The starting design, an antibody Fv, sat on a helical stretch and neighbouring strands of the SSB domain of single-stranded DNA-binding protein from Bordetella bronchiseptica. All structures and binding outcomes here were computed, and none came from an assay.

Target: VNKVILVGNLGRDPEVRYSPDGAAICNVSIATTSQWKDKASGERREETEWHRVVMYNRLAEIAGEYLKKGRSVYIEGRLKTRKWQDKDTGADRYSTEIVADQMQMLG

Starting design: VH: EVQLVQSGAEVKKPGASVKVSCKASGYTFKDHEMHWVRQAPGQGLEWIGGIIVIFGATKYRQKFQGRVTMTADTSTSTVYMELSSLRSEDTAVYYCARTPDTDLNKPGIYAIDVWGQGTLVTVSS VL: DVQVTQSPSSLSASVGDRVTITCRSSQSLYAYNKRYFLSWYLHKPGKAPQLLIYEVSKRASGVPDRFSGSGSGTDFTLTISSLQPEDFATYYCMQQSVSTATFGQGTKVEIK

Co-folded model of the target and the binder:
Amino acid sequence: VNKVILVGNLGRDPEVRYSPDGAAICNVSIATTSQWKDKASGERREETEWHRVVMYNRLAEIAGEYLKKGRSVYIEGRLKTRKWQDKDTGADRYSTEIVADQMQMLG
Amino acid sequence: EVQLVQSGAEVKKPGASVKVSCKASGYTFKDHEMHWVRQAPGQGLEWIGGIIVIFGATKYRQKFQGRVTMTADTSTSTVYMELSSLRSEDTAVYYCARTPDTDLNKPGIYAIDVWGQGTLVTVSS
Amino acid sequence: DVQVTQSPSSLSASVGDRVTITCRSSQSLYAYNKRYFLSWYLHKPGKAPQLLIYEVSKRASGVPDRFSGSGSGTDFTLTISSLQPEDFATYYCMQQSVSTATFGQGTKVEIK
């Protein structure tokens, strides 16, 4: 099973571009924050994880028009890792994205 | 068999509000956007706003911003448009209308393919 | 604010005539992906509007072949190749984005 579920906030306004075939592609960066109490110190800790989310087609078109920086969203999707080469070094690089198939606008 | 059936005619005083309903049947309600369009006597068609039913997301023409609210009730497959602070120039036939079915995994289709029968709203003192 | 202007505002024609209506946007209607979300509607008194053409040139289901659409950029045209008695009506173009829409002011086609 390859399933991702996120509830988080947009870090910036959505970025929309188009494939050569004209399909919309929307990229968003979603922050999720975990909070816990440090066992050793007793302090409240938090950690923010940034997720690269991509949406396609009608979902992308809607996201681009209706989502803004800071908006809370629910995302369902799957992980996808793509390979690319660093232009300066020629080295292989890997980027993991969440390909969304469902979205809900929250609060 | 696809139908949009609107509530009946209304007569209102200036300053009042009106809420027009639009009940959908014959299709999957959530898979379409719903729009509201009006036509005042002797005038052309005027877009008021729209709602993406599955998301509850709305956009309104600027001149109606602050006076119009659109909502959807998925349990009854009904969209509502409420227009407040009515003026005599709001006298018009109000239409609900939907877009074609658009799979979220396909490019959007942006047109209005099915219209309701219209609701006459008369604002008179 | 995108404004959409139709021309002419009205015209008189006979059955069998070729009719051309233009729709002009104040800004390019180029939406997102080199697609123009411009549609044409027919409206008769006492009836709901009817979709004729969407996305500039695509004919809606059940619409006769005599209706065609064309254009790009800011200029778009509806053509009725041979006017029929049922075609006497008011015609509207509409520009739509993902979230908003604007109608032209309409073109009334009357019997001569």

Numbering is sequential along each chain. Binder residues carry VH or VL, and all others are the target's. CDR-H2 covered the hydrophobic I62, Y66, M103 and M105, CDR-H3 hydrogen-bonded to N57, R58, L59 and E61, and VL reached Y18 and E65. Each mutant was compared with its template, the best design up to that point.

VH F55V and VH K59F replaced a ring lying on I62, M103 and M105 and a lysine resting on Y66. The pair was predicted to weaken binding. The new phenylalanine still met Y66, while the valine traded packing on M105 for a backbone hydrogen bond, perhaps covering the patch too thinly.

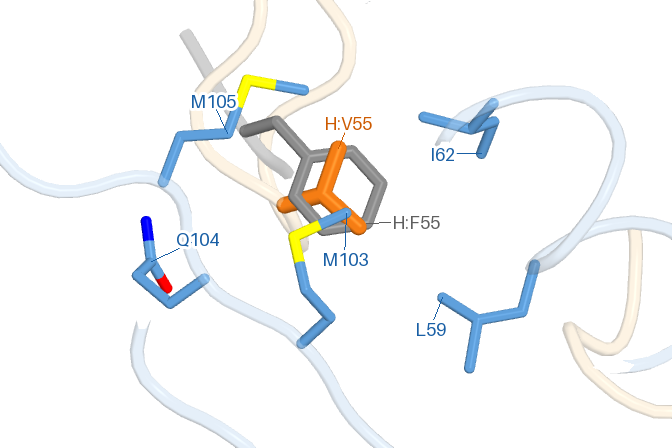
VH F55V near I62, M103 and M105, with the old side chain gray, the new one orange and target residues blue. Dashes in these pictures mark polar contacts in a single prediction; a bond that most other predictions lack is treated as absent in the text.

VH I52W and VH F55W enlarged residues that shared I62 and touched Y66 and the methionines, respectively. The modelled interface deteriorated sharply. VH W52 left Y66 for R58, VH W55 added Q104, and R58 lost contacts with VH E33, VH L104 and VH Y110. Two indoles probably crowded the site.

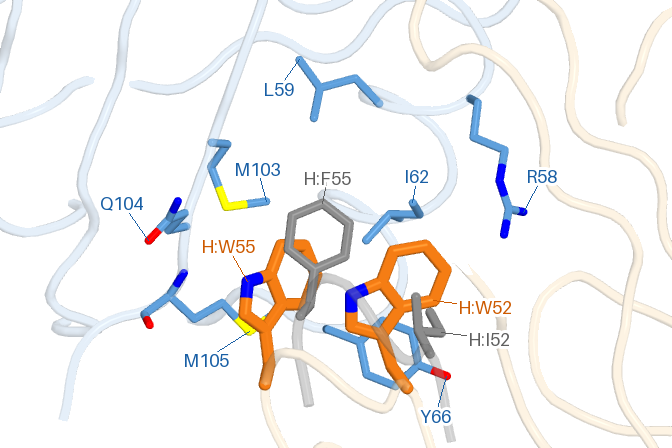
VH I52W and VH F55W among R58, I62, Y66, M103 and M105.

VH D101G and VH P107K changed an aspartate without a steady contact and a proline that grazed N57, R58 and E61. They were predicted to stabilize the complex, and this mutant became the template. The lysine hydrogen-bonded to the D21 backbone and lay against G22 and A23. That foothold, the glycine's flexibility or both may have helped.

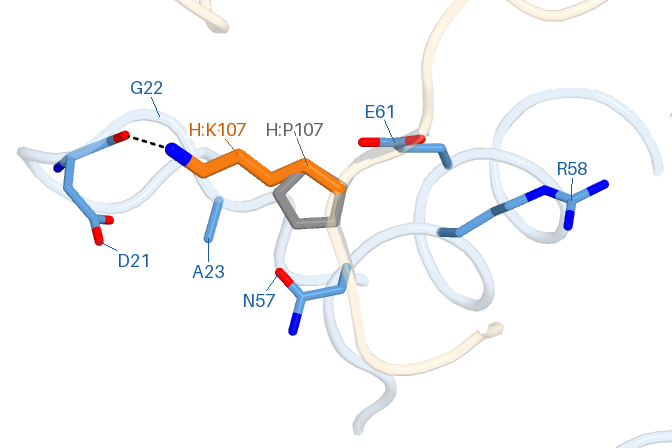
VH P107K beside D21, G22 and A23.

VH T58Y altered a residue at the edge of Y66, and VH K107L replaced the lysine on D21, G22 and A23. Predicted binding weakened. The tyrosine stayed peripheral and the leucine met N57 instead, so the lost foothold may have gone uncompensated.

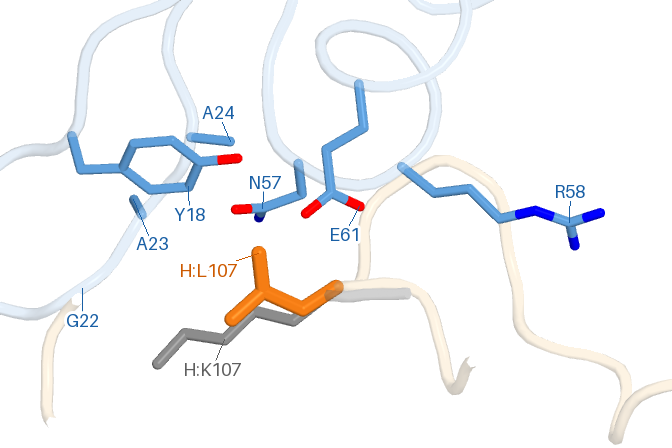
VH K107L with G22, A23 and N57.

VL S97K and VL V98H changed a serine that brushed E65 and a valine lying against E61 and E65. Predicted binding was essentially unchanged, and the template stayed. The histidine hydrogen-bonded to E65 but gave up E61, possibly an even trade, while the lysine remained marginal.

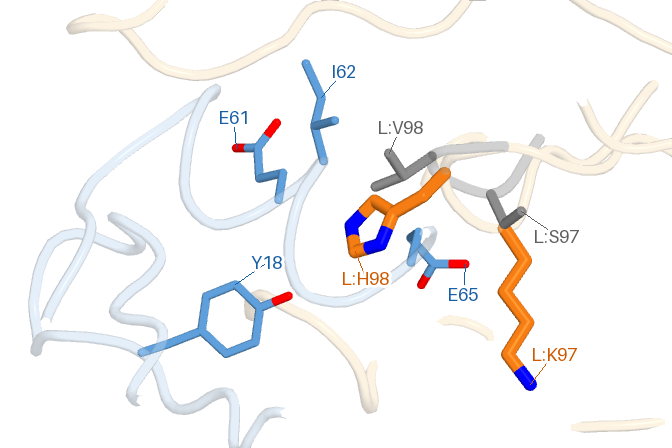
VL S97K and VL V98H near E61 and E65.

VH E33Q neutralized a glutamate by then only skimming R58, and VL Y32E removed a ring from Y18. The modelled interface improved slightly, and both mutations were carried forward. Neither new residue made a firm contact, but VL K34 formed a salt bridge with E65 and VL R35 settled on Y18, suggesting an indirect gain through CDR-L1.

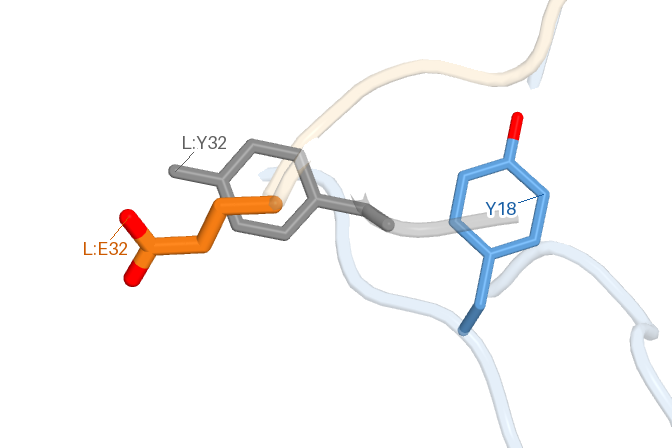
VL Y32E beside Y18.

VH T102D changed a threonine scarcely touching R58, and VH L104Y a leucine that held R58 and L59 by both backbone and side chain. Predicted stability stayed level, and neither was kept. The tyrosine preserved the backbone hydrogen bonds, which probably mattered more than its shift in packing from L59 to I62. The aspartate formed no salt bridge.

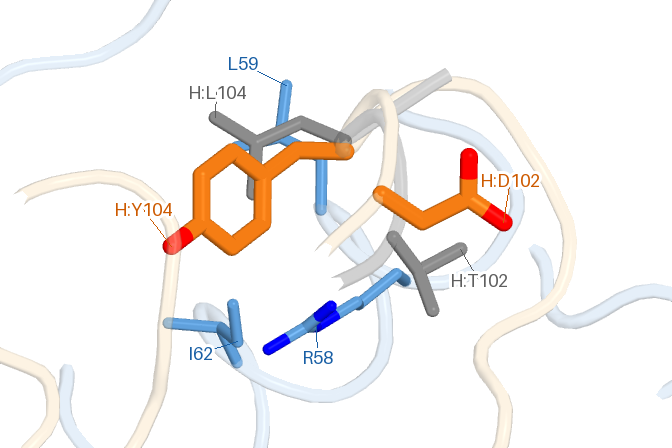
VH T102D and VH L104Y with R58, L59 and I62.

VH I52Y, at the isoleucine on I62 and Y66, was paired with VH L104Y, at the leucine on R58 and L59. The modelled interface was no better or worse, leaving the template in place. Both tyrosines retained those partners, and VH Y104 added I62, so there appeared to be room for these rings.

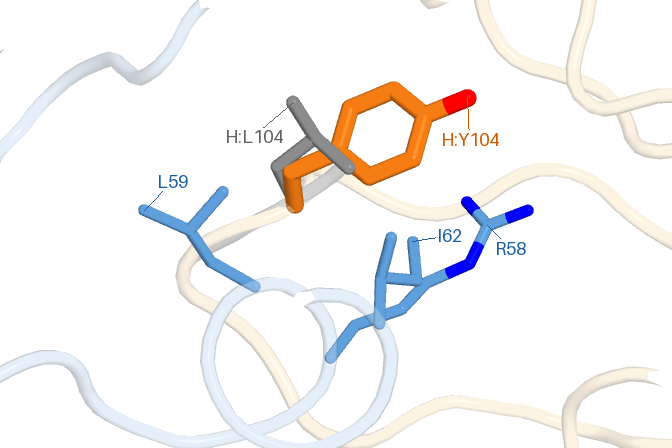
VH L104Y against R58, L59 and I62.

VH A57W and VL K34W replaced an alanine on Y66 and M105 and the lysine paired with E65. They were predicted to destabilize the complex. VH W57 spread across the hydrophobic patch and hydrogen-bonded to Q104, but VH F55 lost M105 and VL W34 merely brushed Y18. Crowding or the missing salt bridge may have outweighed the added packing.

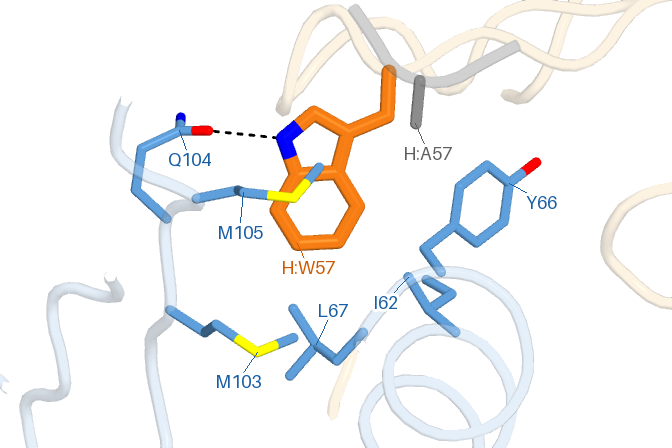
VH A57W among I62, Y66, M103, Q104 and M105.

VH Q33E reverted a glutamine loosely adjoining R58 and Y66, while VL K58N changed a residue with no steady partner. Predicted binding held steady, so the template was retained. The glutamate regained its salt bridge with R58, perhaps only repaying the cost of stripping water from the charges.

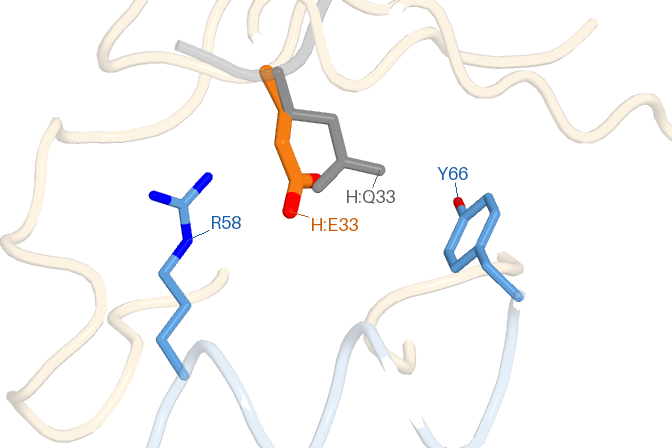
VH Q33E near R58 and Y66.

VH T102G and VH I109V trimmed a threonine on the fringe of R58 and an isoleucine with no lasting target contact. They were predicted to strengthen binding and entered the template. Neither engaged the target firmly, but the VH G101 backbone now hydrogen-bonded to R58. A less hindered loop may have fitted the arginine better.

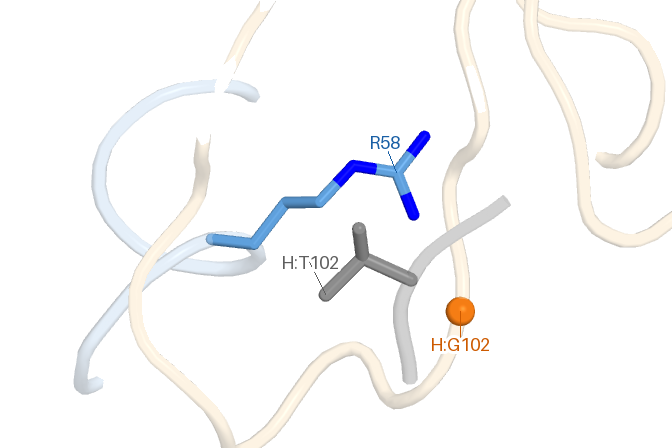
VH T102G beside R58.

VH L104I and VH K107P changed the leucine bonded to R58 and L59 and the lysine on D21, G22 and A23. Modelled stability hardly moved, and neither was adopted. The proline met only N57, but the isoleucine added packing on L59 and I62, and VH N105 reached target D101. These gains plausibly offset the lysine's loss.

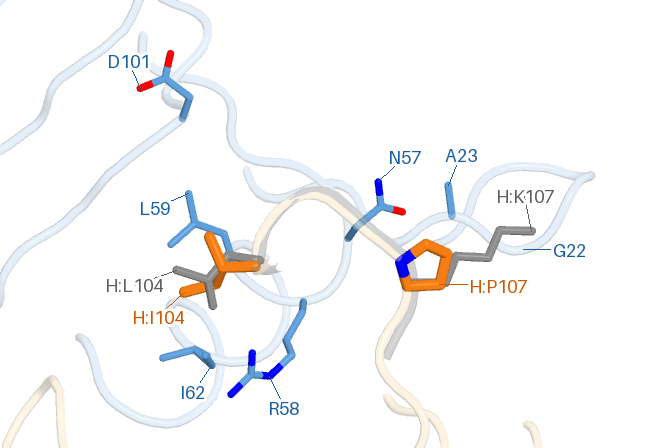
VH L104I and VH K107P with G22, A23, N57, R58, L59 and I62.

VH G101D and VH Y110N replaced the glycine bonded to R58 and a tyrosine that both lay against and hydrogen-bonded to E61. The modelled interface deteriorated. The aspartate found no steady partner, and the asparagine bonded to R58 rather than E61. Either lost interaction could have been responsible.

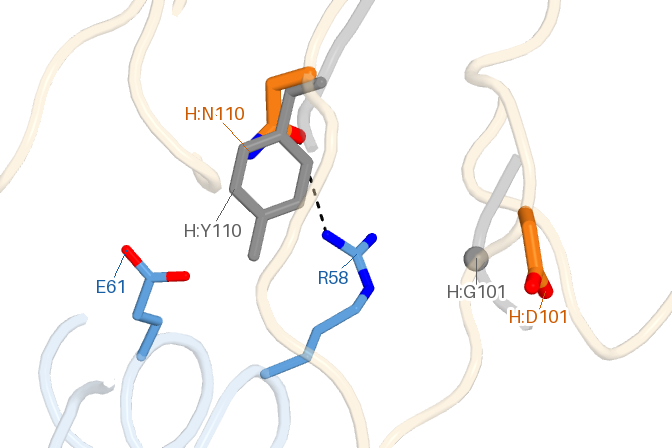
VH G101D and VH Y110N near R58 and E61.

VH A57L enlarged the alanine on Y66 and M105, and VH N105H changed a residue whose backbone bonded to N57. Predicted affinity was similar, and the template stood. Both kept their partners and the histidine added target D101, but VH F55 lost M105 and VH K59 lost Y66, possibly cancelling the gain.

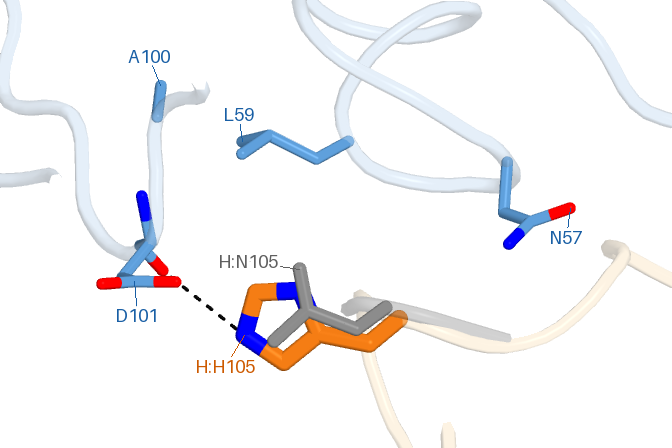
VH N105H beside N57 and target D101.

VH A57L, again at the contact with Y66 and M105, came with VH L104I, at the contact with R58 and L59. The pair was predicted to be neutral and was set aside. The isoleucine extended its packing to L59 and I62, while the same CDR-H2 neighbours lost contacts, suggesting that extra bulk merely redistributed the packing.

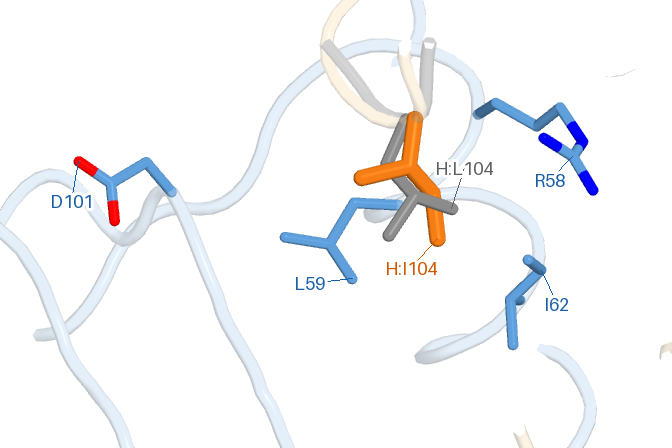
VH L104I with R58, L59, I62 and target D101.

VH T28N changed a residue lacking steady target contact, and VH L104I the leucine bonded to R58 and L59. The modelled interface remained comparable, with no change of template. The isoleucine lay against R58, L59 and I62, but it and VH G101 lost their backbone bonds to R58, perhaps balancing the wider packing. The asparagine stayed unengaged.

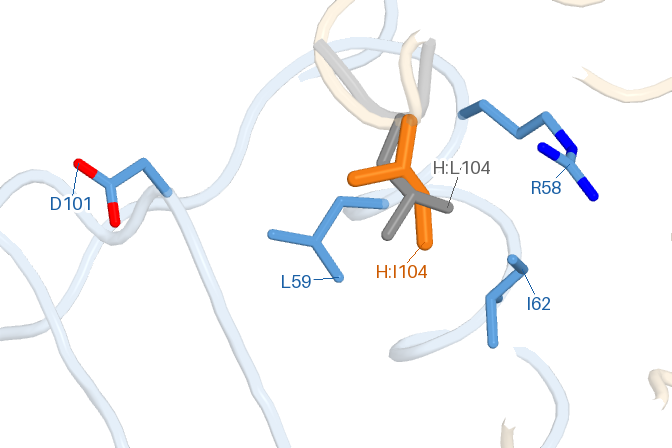
VH L104I near R58, L59 and I62.

VH L104E and VH K107T replaced the leucine at R58 and L59 and the lysine at D21, G22 and A23. They were predicted to destabilize the complex severely. Neither new residue held the target, and the backbone bonds from VH G101 to R58 and VH N105 to N57 vanished. A charge in a hydrophobic spot, combined with the lost foothold, probably dislodged much of CDR-H3.

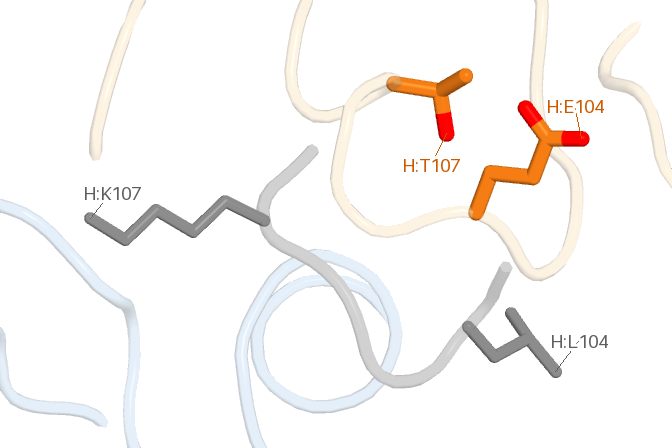
VH L104E and VH K107T, with the template laid onto the mutant's pose.

The best design in the series carried VH E33Q, VH D101G, VH T102G, VH P107K, VH I109V and VL Y32E. It was predicted to bind far more strongly than the starting design, and its interface was modelled with confidence.

Best design: VH: EVQLVQSGAEVKKPGASVKVSCKASGYTFKDHQMHWVRQAPGQGLEWIGGIIVIFGATKYRQKFQGRVTMTADTSTSTVYMELSSLRSEDTAVYYCARTPGGDLNKKGVYAIDVWGQGTLVTVSS VL: DVQVTQSPSSLSASVGDRVTITCRSSQSLYAENKRYFLSWYLHKPGKAPQLLIYEVSKRASGVPDRFSGSGSGTDFTLTISSLQPEDFATYYCMQQSVSTATFGQGTKVEIK

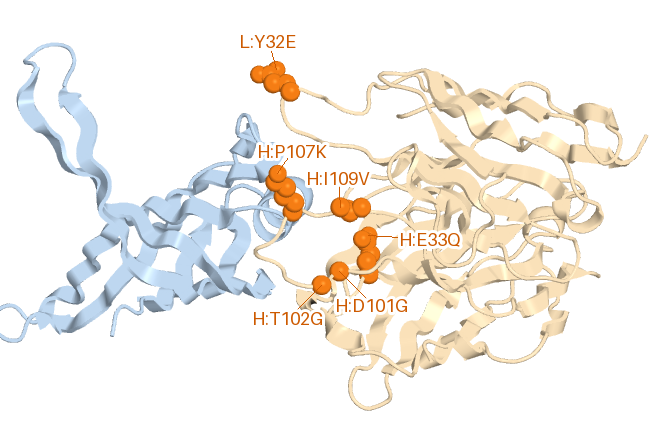
The whole final complex, with the target pale blue, the binder pale orange and side chains that differ from the start as orange spheres.

The predictions favored a CDR-H3 whose backbone hydrogen-bonded to N57, R58 and L59, with glycines at VH 101 and VH 102. VH 104 accepted leucine, isoleucine or tyrosine, all able to offer nonpolar packing. Lysine at VH 107 reached the D21 loop, though proline was tolerated alongside VH I104, and tyrosine at VH 110 held E61.

On the hydrophobic patch, the predictions favored the moderate bulk of VH I52 and VH F55, with alanine or leucine at VH 57. E65 was served by the positive VL K34 and the hydroxyl of VL S99. Since mutations came in pairs, the changes to avoid were pairs too: tryptophans at both VH 52 and VH 55, and VH L104E with VH K107T, fared worst. Smaller predicted losses came with pairs that shrank VH F55 or VH Y110, put leucine at VH 107, or placed tryptophans at VH 57 and VL 34.